The target is a RelE family toxin of a type II toxin-antitoxin system, from Desulfonatronovibrionaceae.

Target sequence: MSLASWKIRFDRHAKKELLSLDRQGQADIWSYLLNRIAPAEDPRIYGDPLRKDLAGFWKYRVGSYRIIVEIRDQELVVLVVRVGNRKNVYGGH

Starting nanobody, numbered sequentially along the chain: EVQLVESGGGLVQAGGSLRLSCAASGSTVRILVAGWYRQAPGKQRVVVASIFDDGTTYYSNSVKGRFTISRDNAKNTVYLQMNSLKPEDTAVYYCWLLAESGEIYWGQGTQVTVSS

Here is the predicted structure of the unmutated complex.
Amino acid sequence: MSLASWKIRFDRHAKKELLSLDRQGQADIWSYLLNRIAPAEDPRIYGDPLRKDLAGFWKYRVGSYRIIVEIRDQELVVLVVRVGNRKNVYGGH
Amino acid sequence: EVQLVESGGGLVQAGGSLRLSCAASGSTVRILVAGWYRQAPGKQRVVVASIFDDGTTYYSNSVKGRFTISRDNAKNTVYLQMNSLKPEDTAVYYCWLLAESGEIYWGQGTQVTVSS
Repeated sequence: MSLASWKIRFDRHAKKELLSLDRQGQADIWSYLLNRIAPAEDPRIYGDPLRKDLAGFWKYRVGSYRIIVEIRDQELVVLVVRVGNRKNVYGGH
Repeated sequence: EVQLVESGGGLVQAGGSLRLSCAASGSTVRILVAGWYRQAPGKQRVVVASIFDDGTTYYSNSVKGRFTISRDNAKNTVYLQMNSLKPEDTAVYYCWLLAESGEIYWGQGTQVTVSS
């Protein structure tokens, strides 16, 4: 087992969203995931549960960015499903 | 399944240089983003440098101009050339990568100690 308790994985959509951010934004998000989420005993402590259509997902705040994850306890995986500015992550739709 | 192994750390005098390597082994992976972070005793982990799939890079202000990240895709290896080292650079250095699969891997770390 490494220093991290949780594996971080990006789904296809979130991976594209992450890579589309400027370099500082990517670095900030990566730093947050490494310092807060991966080593956490329970990654839910740092996030807020989402409701309605996104029930079962969790949100993290990193400056102006938001990270939406699904937490898979059996696999010890935090699956990132959305990454972006708070307007874009909530779908602005 | 994928293992990251860092090497190249050690003890060096201030002003000296070290080259860290991070080799990915096990299953073949396509690296989309790779980087290094470090952790000094009693401090938080700090992202040091990243290299992206288009070849562009990111450096924290504390290392900009002194450190160079690079990658050799044929060897699935990421390097960090560290020049003009300072005592403040003393830390355990960890590599990480984001694979095309979406998986993120990180290594066990290598100690770098810079004496004044």

All structures and effects described here were computed, not measured in an experiment.

## Design 1: Asp53→Thr and Ile104→Arg

Swapped into the starting nanobody, the first baseline, Asp53→Thr and Ile104→Arg severely impaired predicted binding. The variant could not be placed reliably on the target. Asp53, in CDR2, had made no consistent contact, whereas Ile104, in CDR3, had rested against target Ile8, Phe10 and Trp30. A long, charged arginine on that hydrophobic patch was the likelier culprit, though neither edit was tested alone.

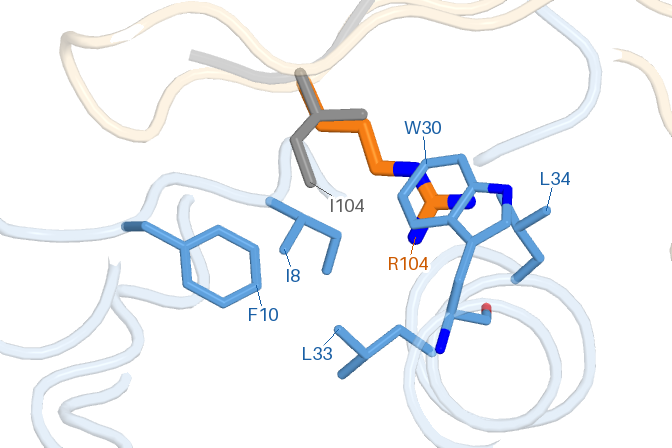
Ile104→Arg overlaid on the baseline pose near target Ile8, Phe10 and Trp30, with the old side chain gray, the new one orange and the target's residues blue. In every panel, a dashed line is a polar contact in that particular model; the description keeps to bonds found in a majority of the models.

## Design 2: Phe52→Trp and Ile104→Tyr

Phe52→Trp with Ile104→Tyr was probably a major impairment, going by the prediction. No dependable binding mode emerged. Phe52, in CDR2, had lain against target Arg23 and Gln26, and Ile104 against the hydrophobic patch. Both replacements added bulk, so either might have crowded its site.

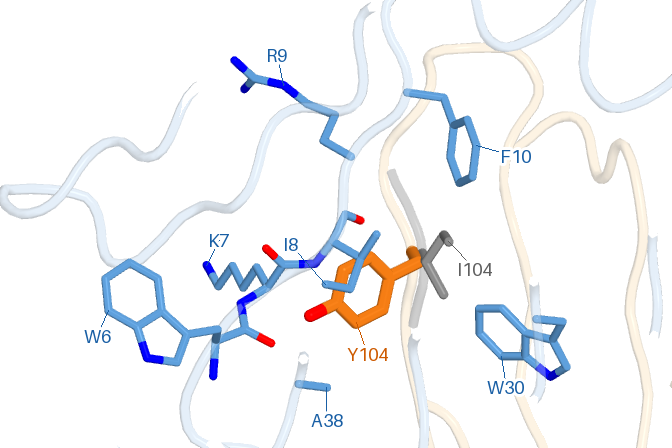
Ile104→Tyr overlaid on the baseline pose, with target Ile8, Phe10 and Trp30.

## Design 3: Tyr58→Phe and Gly102→Glu

In this model, Tyr58→Phe and Gly102→Glu appeared to leave the nanobody much worse at binding. Its position on the target became uncertain. Tyr58, in CDR2, had covered target Arg23, Gln24 and Ala27, and lost only a hydroxyl. Gly102, in CDR3, had formed a backbone-to-backbone hydrogen bond with target Phe10. Glycine allows close approaches and unusual backbone angles, which glutamate may have prevented.

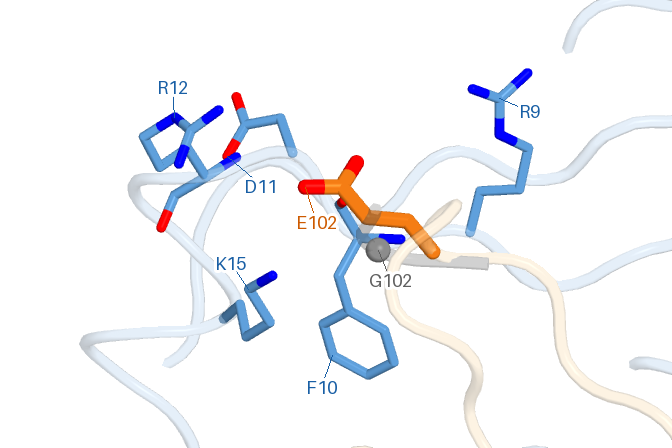
Gly102→Glu beside target Arg9, Phe10 and Lys15.

## Design 4: Leu98→Tyr and Gly102→Phe

Introduced into the baseline, Leu98→Tyr and Gly102→Phe weakened predicted binding. There was no trustworthy pose to inspect. Leu98, in CDR3, had only grazed target Phe10, Lys15 and Leu18, so there was arguably room to grow. However, tyrosine brought a polar hydroxyl to a largely greasy site, and the glycine that bonded to target Phe10 was replaced too. Either could have been responsible.

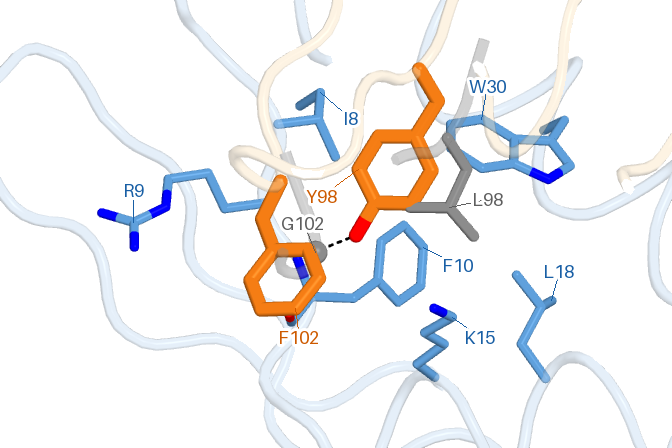
Leu98→Tyr and Gly102→Phe among target Phe10, Lys15, Leu18 and Trp30.

## Design 5: Thr57→Gln and Trp96→Met

For Thr57→Gln with Trp96→Met, the prediction was a probable large impairment. The complex was too uncertain for new contacts to be read. Thr57, in CDR2, had just brushed target Arg23, while Trp96, in CDR3, had leaned on target Trp30. Trading a broad, rigid ring for flexible methionine plausibly cost more than the peripheral edit did.

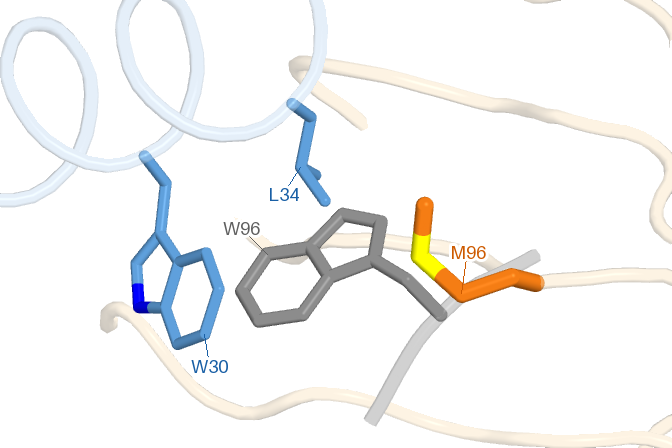
Trp96→Met next to target Trp30 and Leu34.

## Design 6: Phe52→Leu and Trp96→His

Phe52→Leu and Trp96→His seemed to make the modelled nanobody a far poorer binder. It found no convincing orientation. Two aromatic residues shrank at once, one facing target Arg23 and Gln26 and the other facing target Trp30. Lost surface was a reasonable explanation, with histidine also more polar than tryptophan, but the blame could not be divided.

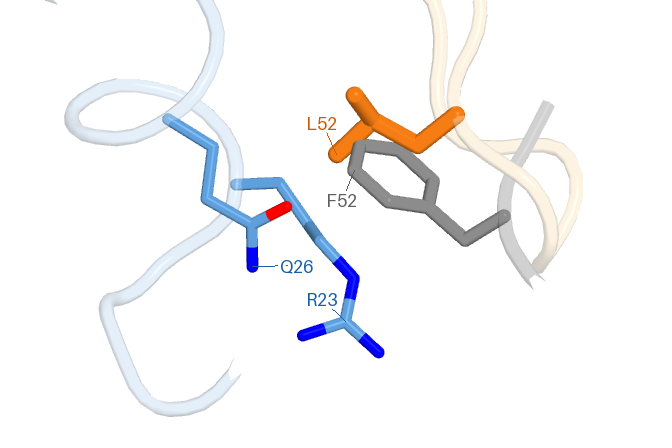
Phe52→Leu facing target Arg23 and Gln26.

## Design 7: Thr56→Phe and Thr57→Tyr

Placed in the baseline's CDR2, Thr56→Phe and Thr57→Tyr sharply reduced predicted binding. The docking was unreliable. Thr56 had hydrogen-bonded to target Arg23, with Thr57 at the fringe of the same residue. Phenylalanine has no hydroxyl to offer such a bond, and two adjacent rings may also have strained the loop.

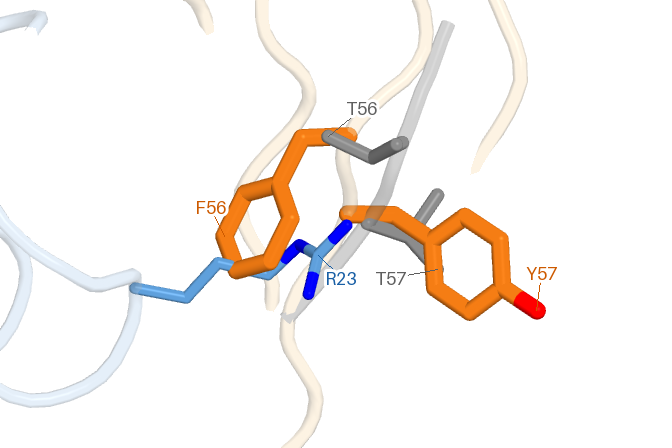
Thr56→Phe and Thr57→Tyr overlaid on the baseline pose near target Arg23.

## Design 8: Phe52→Trp

Phe52→Trp alone was a probable wash in the prediction, and the baseline stayed. Tryptophan kept the contacts with target Arg23 and Gln26, reached target Trp30 and added a hydrogen bond to Gln26. Nanobody Trp96 picked up target Leu34, but nanobody Tyr58 lost target Arg23, perhaps offsetting the gains. Since this edit was tolerated, Ile104→Tyr became the likely cause of the loss in design 2.

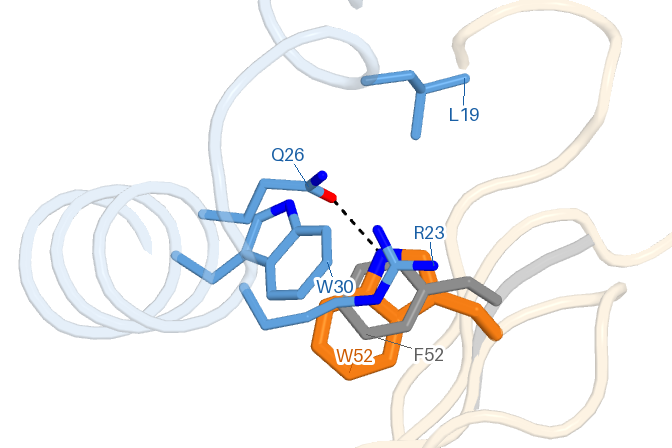
Phe52→Trp with target Arg23, Gln26 and Trp30.

## Design 9: Leu32→Tyr and Ser101→Asp

As modelled, Leu32→Tyr and Ser101→Asp appeared to leave the nanobody worse at binding. No pose was secure. Leu32, in CDR1, had sat against target Lys15, and Ser101, in CDR3, had lightly touched target Phe10 and Lys15. An acid near a lysine looked attractive on paper, but the tyrosine may have been too large, or the aspartate may have disturbed the loop.

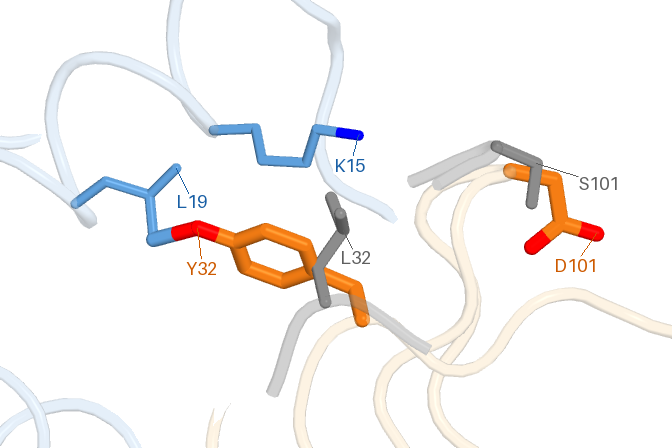
Leu32→Tyr and Ser101→Asp near target Lys15 and Leu19.

## Design 10: Leu98→Phe

Swapped into the baseline, Leu98→Phe boosted predicted binding, and this design became the new baseline. Where leucine had made glancing contact, phenylalanine settled against target Phe10, Lys15 and Leu18 and extended to Leu19. Nanobody Trp96 also gained target Leu34. The ring seemed to fill an underused hollow lined by hydrophobic residues and the lysine's aliphatic stem. Design 4 had put a similar ring here, so its loss probably came from the extra hydroxyl or from Gly102→Phe.

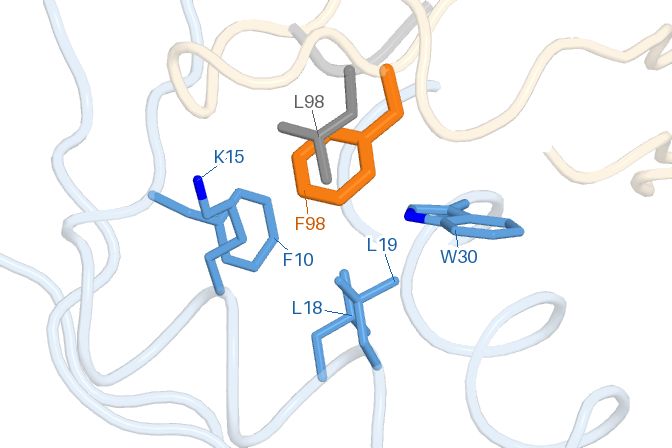
Leu98→Phe among target Phe10, Lys15, Leu18 and Leu19.

## Design 11: Glu100→Asp and Glu103→Asp

Glu100→Asp with Glu103→Asp came out as a probable wash for predicted binding, and neither was kept. In CDR3, Asp100 retained the backbone hydrogen bond to target Lys15 and added a salt bridge to it. Asp103 stayed against target Arg9 and formed a salt bridge that Glu103 lacked in this baseline. The contacts did not explain the absence of a gain, though exposed ion pairs often yield little because water competes for both partners.

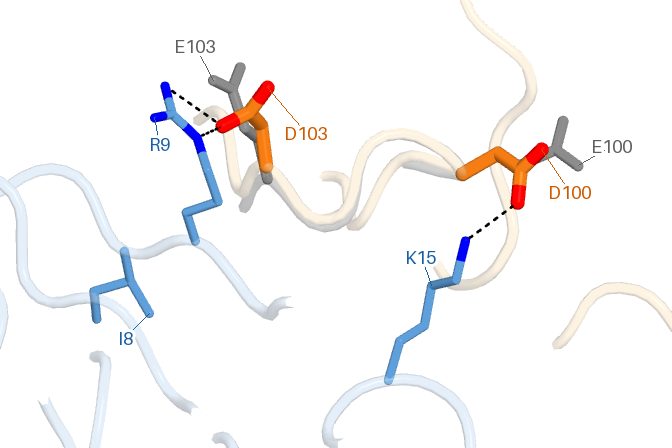
Glu100→Asp and Glu103→Asp with target Arg9 and Lys15.

## Design 12: Tyr58→Ile and Ile104→Val

In this model, Tyr58→Ile and Ile104→Val appeared to make the nanobody much better at binding, and both entered the baseline. Ile58 still covered target Arg23, Gln24 and Ala27, while giving up a hydrogen bond that tyrosine had made to Gln24. Val104 kept the backbone hydrogen bond to target Ile8 and the contacts with Ile8 and Phe10. It also reached target Trp30, which Ile104 had no longer touched after design 10.

Elsewhere, contact with target Leu34 passed from nanobody Tyr37 to Val47, nanobody Thr56 traded its hydrogen bond to target Arg23 for simple contact, and nanobody Phe98 lost target Leu19. Smaller branched side chains may have let the surfaces seat more snugly, but neither edit could be credited separately.

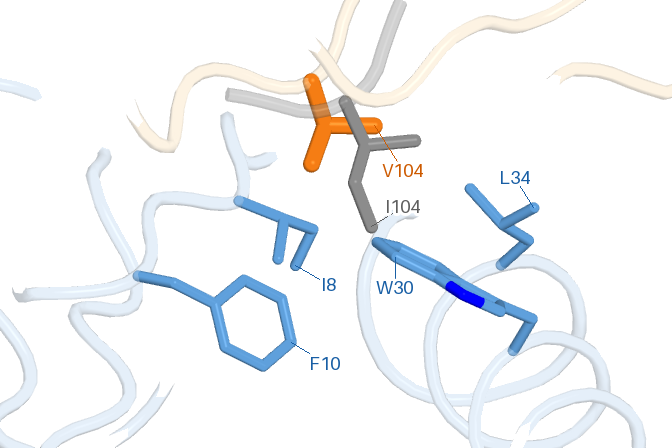
Ile104→Val against target Ile8, Phe10 and Trp30.

## Design 13: Phe98→Trp

Put into the baseline, Phe98→Trp greatly impaired predicted binding. Tryptophan kept phenylalanine's contacts with target Phe10, Lys15, Leu18 and Trp30 and even added Leu19, but nanobody Val104 came away from target Phe10. The larger ring probably overfilled the hollow and displaced neighboring packing. Touching more residues did not mean fitting better.

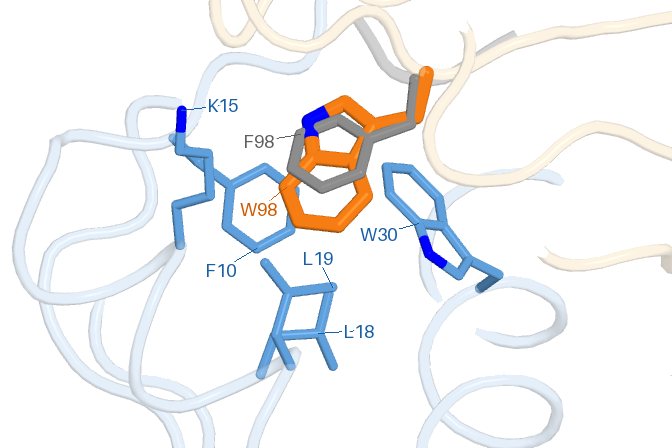
Phe98→Trp among target Phe10, Lys15, Leu18, Leu19 and Trp30.

## Design 14: Gly102→Asp

Gly102→Asp was predicted to be a probable heavy impairment. Aspartate formed a salt bridge with target Lys15, but the backbone hydrogen bond to target Phe10 disappeared. Nanobody Leu32, Ile58 and Phe98 lost target Lys15, Arg23 and Leu18, respectively, while nanobody Phe52 gained target Ala27. This single edit suggested that a side chain here disrupted the backbone pairing and shifted the interface, consistent with designs 3 and 4.

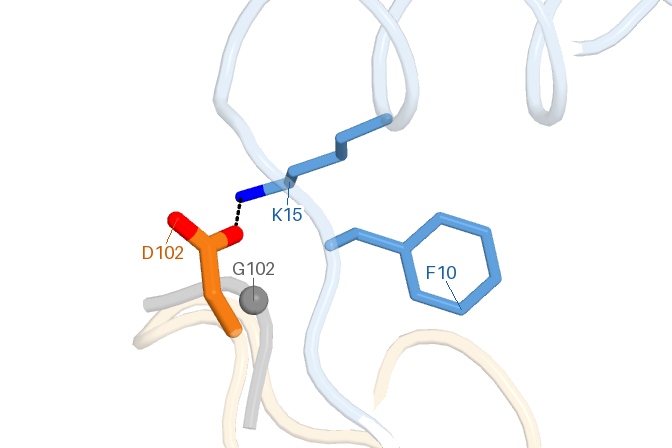
Gly102→Asp beside target Phe10 and Lys15.

## Design 15: Leu32→Ile and Trp96→Leu

Leu32→Ile and Trp96→Leu seemed to leave the modelled nanobody a weaker binder. Ile32 held on to target Lys15 and added Leu19, and Leu96 still met target Trp30 and Leu34. In the framework, however, Arg45 lost contact with target Asn35 and Pro39, and Val47 ceded target Leu34 to Tyr37. The large tryptophan may have supported that side of the interface, although Ile32 could also have contributed to the loss.

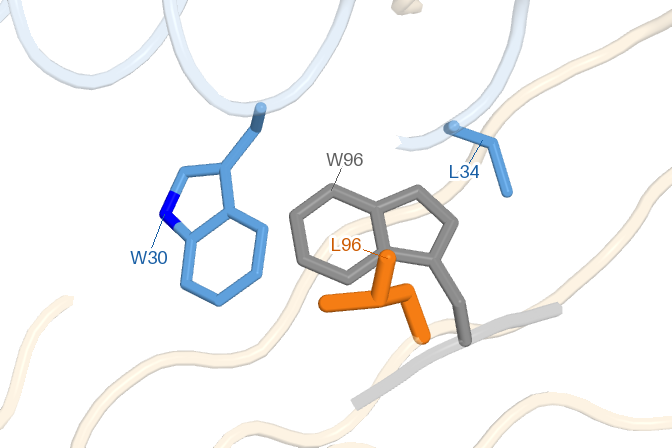
Trp96→Leu next to target Trp30 and Leu34.

## Design 16: Phe98→Asp and Ser101→Lys

Swapped into the baseline, Phe98→Asp and Ser101→Lys cut predicted binding drastically. Asp98 made a salt bridge with target Lys15 and still touched Trp30, but abandoned Phe10 and Leu18. Lys101 found no lasting partner. Nanobody Glu100 and Gly102 lost their backbone hydrogen bonds and Leu32 lost target Lys15, while nanobody Val33 gained target Trp30. Replacing the hydrophobic ring with a charge probably unseated CDR3, though a lysine close to target Lys15 may have added repulsion.

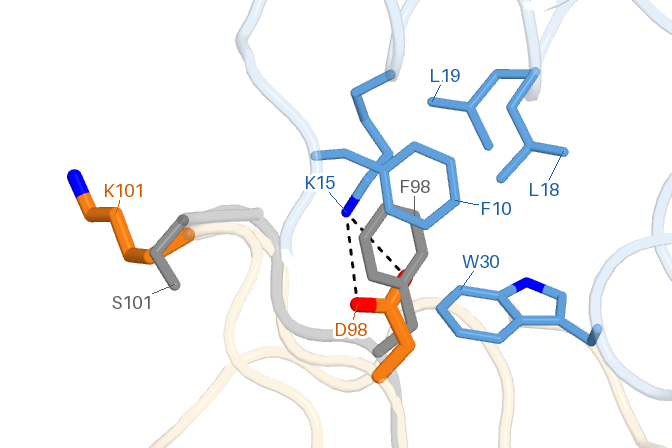
Phe98→Asp and Ser101→Lys near target Phe10, Lys15, Leu18 and Trp30.

## Design 17: Phe52→Trp and Glu100→Asp

Phe52→Trp with Glu100→Asp was a probable improvement in predicted binding, and both joined the baseline. Trp52 kept target Arg23 and Gln26, added Ala27 and hydrogen-bonded to Gln26, as an indole can and a phenyl ring cannot. Asp100 added a salt bridge to target Lys15 without sacrificing its backbone hydrogen bond. Both edits had appeared in neutral designs on earlier baselines, so the gain may have depended on their combination or on edits adopted since, such as the smaller Ile58 nearby.

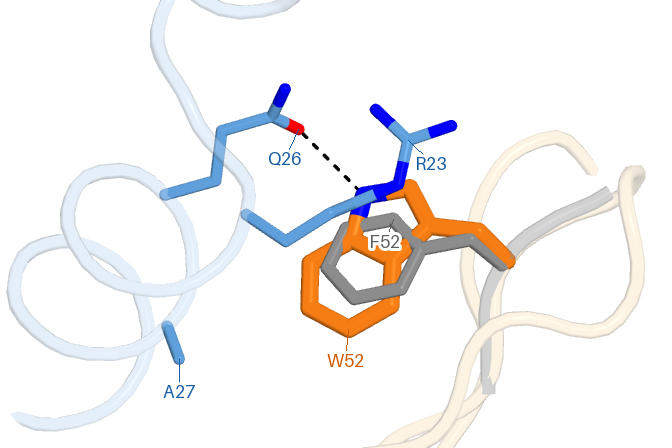
Phe52→Trp against target Arg23, Gln26 and Ala27.

## Design 18: Thr28→Lys and Glu103→Asp

In this model, Thr28→Lys and Glu103→Asp appeared to leave the nanobody no better or worse at binding, and neither was adopted. Position 28, in CDR1, had no stable target contact with either residue. Asp103 preserved the salt bridge that Glu103 made to target Arg9 in this baseline, but lost the accompanying packing. Either acid seemed adequate there.

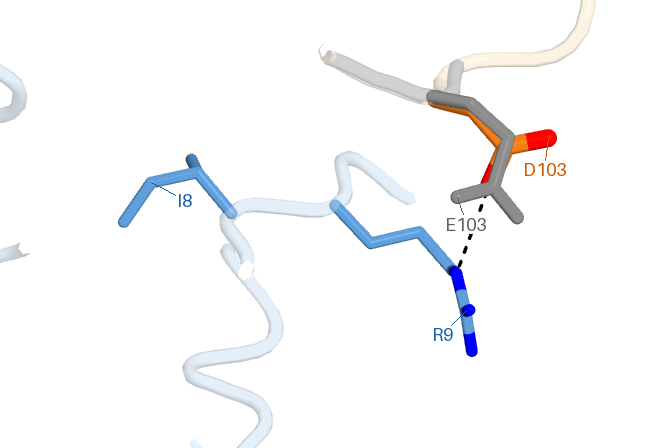
Glu103→Asp near target Ile8 and Arg9.

## What the target wants from a binder

The best was design 17, carrying Phe52→Trp, Tyr58→Ile, Leu98→Phe, Glu100→Asp and Ile104→Val. It had a confidently modelled interface and was predicted to bind far better than the starting nanobody.

Final sequence: EVQLVESGGGLVQAGGSLRLSCAASGSTVRILVAGWYRQAPGKQRVVVASIWDDGTTIYSNSVKGRFTISRDNAKNTVYLQMNSLKPEDTAVYYCWLFADSGEVYWGQGTQVTVSS

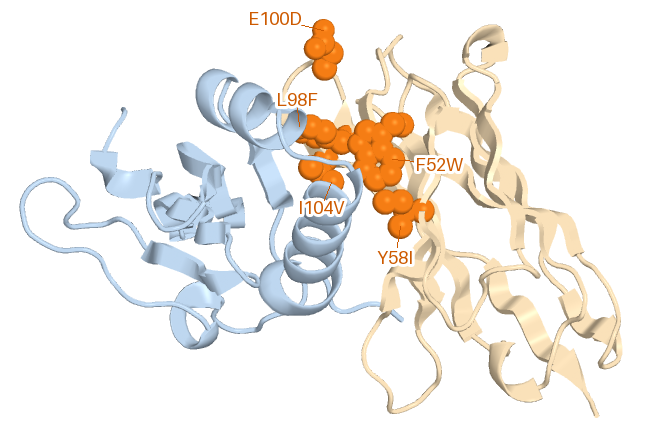
The whole final complex, with the target pale blue, the nanobody pale orange and the side chains that differ from the start as orange spheres.

The predictions favored a CDR3 that paired its backbone with the target's strand, through Gly102 to target Phe10 and Val104 to target Ile8, and covered the adjoining hydrophobic surface with well-sized side chains. That meant phenylalanine at 98 against target Phe10, Lys15, Leu18 and Trp30, a small branched residue at 104, and probably tryptophan at 96 against target Trp30 and Leu34. Acids at nanobody positions 100 and 103 suited target Lys15 and Arg9.

In CDR2, the favored arrangement put Trp52 and Ile58 along the target helix bearing Arg23, Gln26 and Ala27, with Asp54 and Thr56 also meeting target Arg23. Nanobody Leu32 flanked target Lys15, and framework Arg45, Val47 and Trp106 gathered around target Leu34, though those three were never varied.

The predictions argued against any tested replacement of nanobody Gly102 and against tryptophan at 98. With less certainty, since the edits came in pairs, they also disfavored a charge at 98, large residues at 104, smaller ones at 96, and aromatic rings at 56 and 57. Salt bridges were compatible with good predicted binding when added to intact packing and backbone hydrogen bonds, but did not make up for losing them.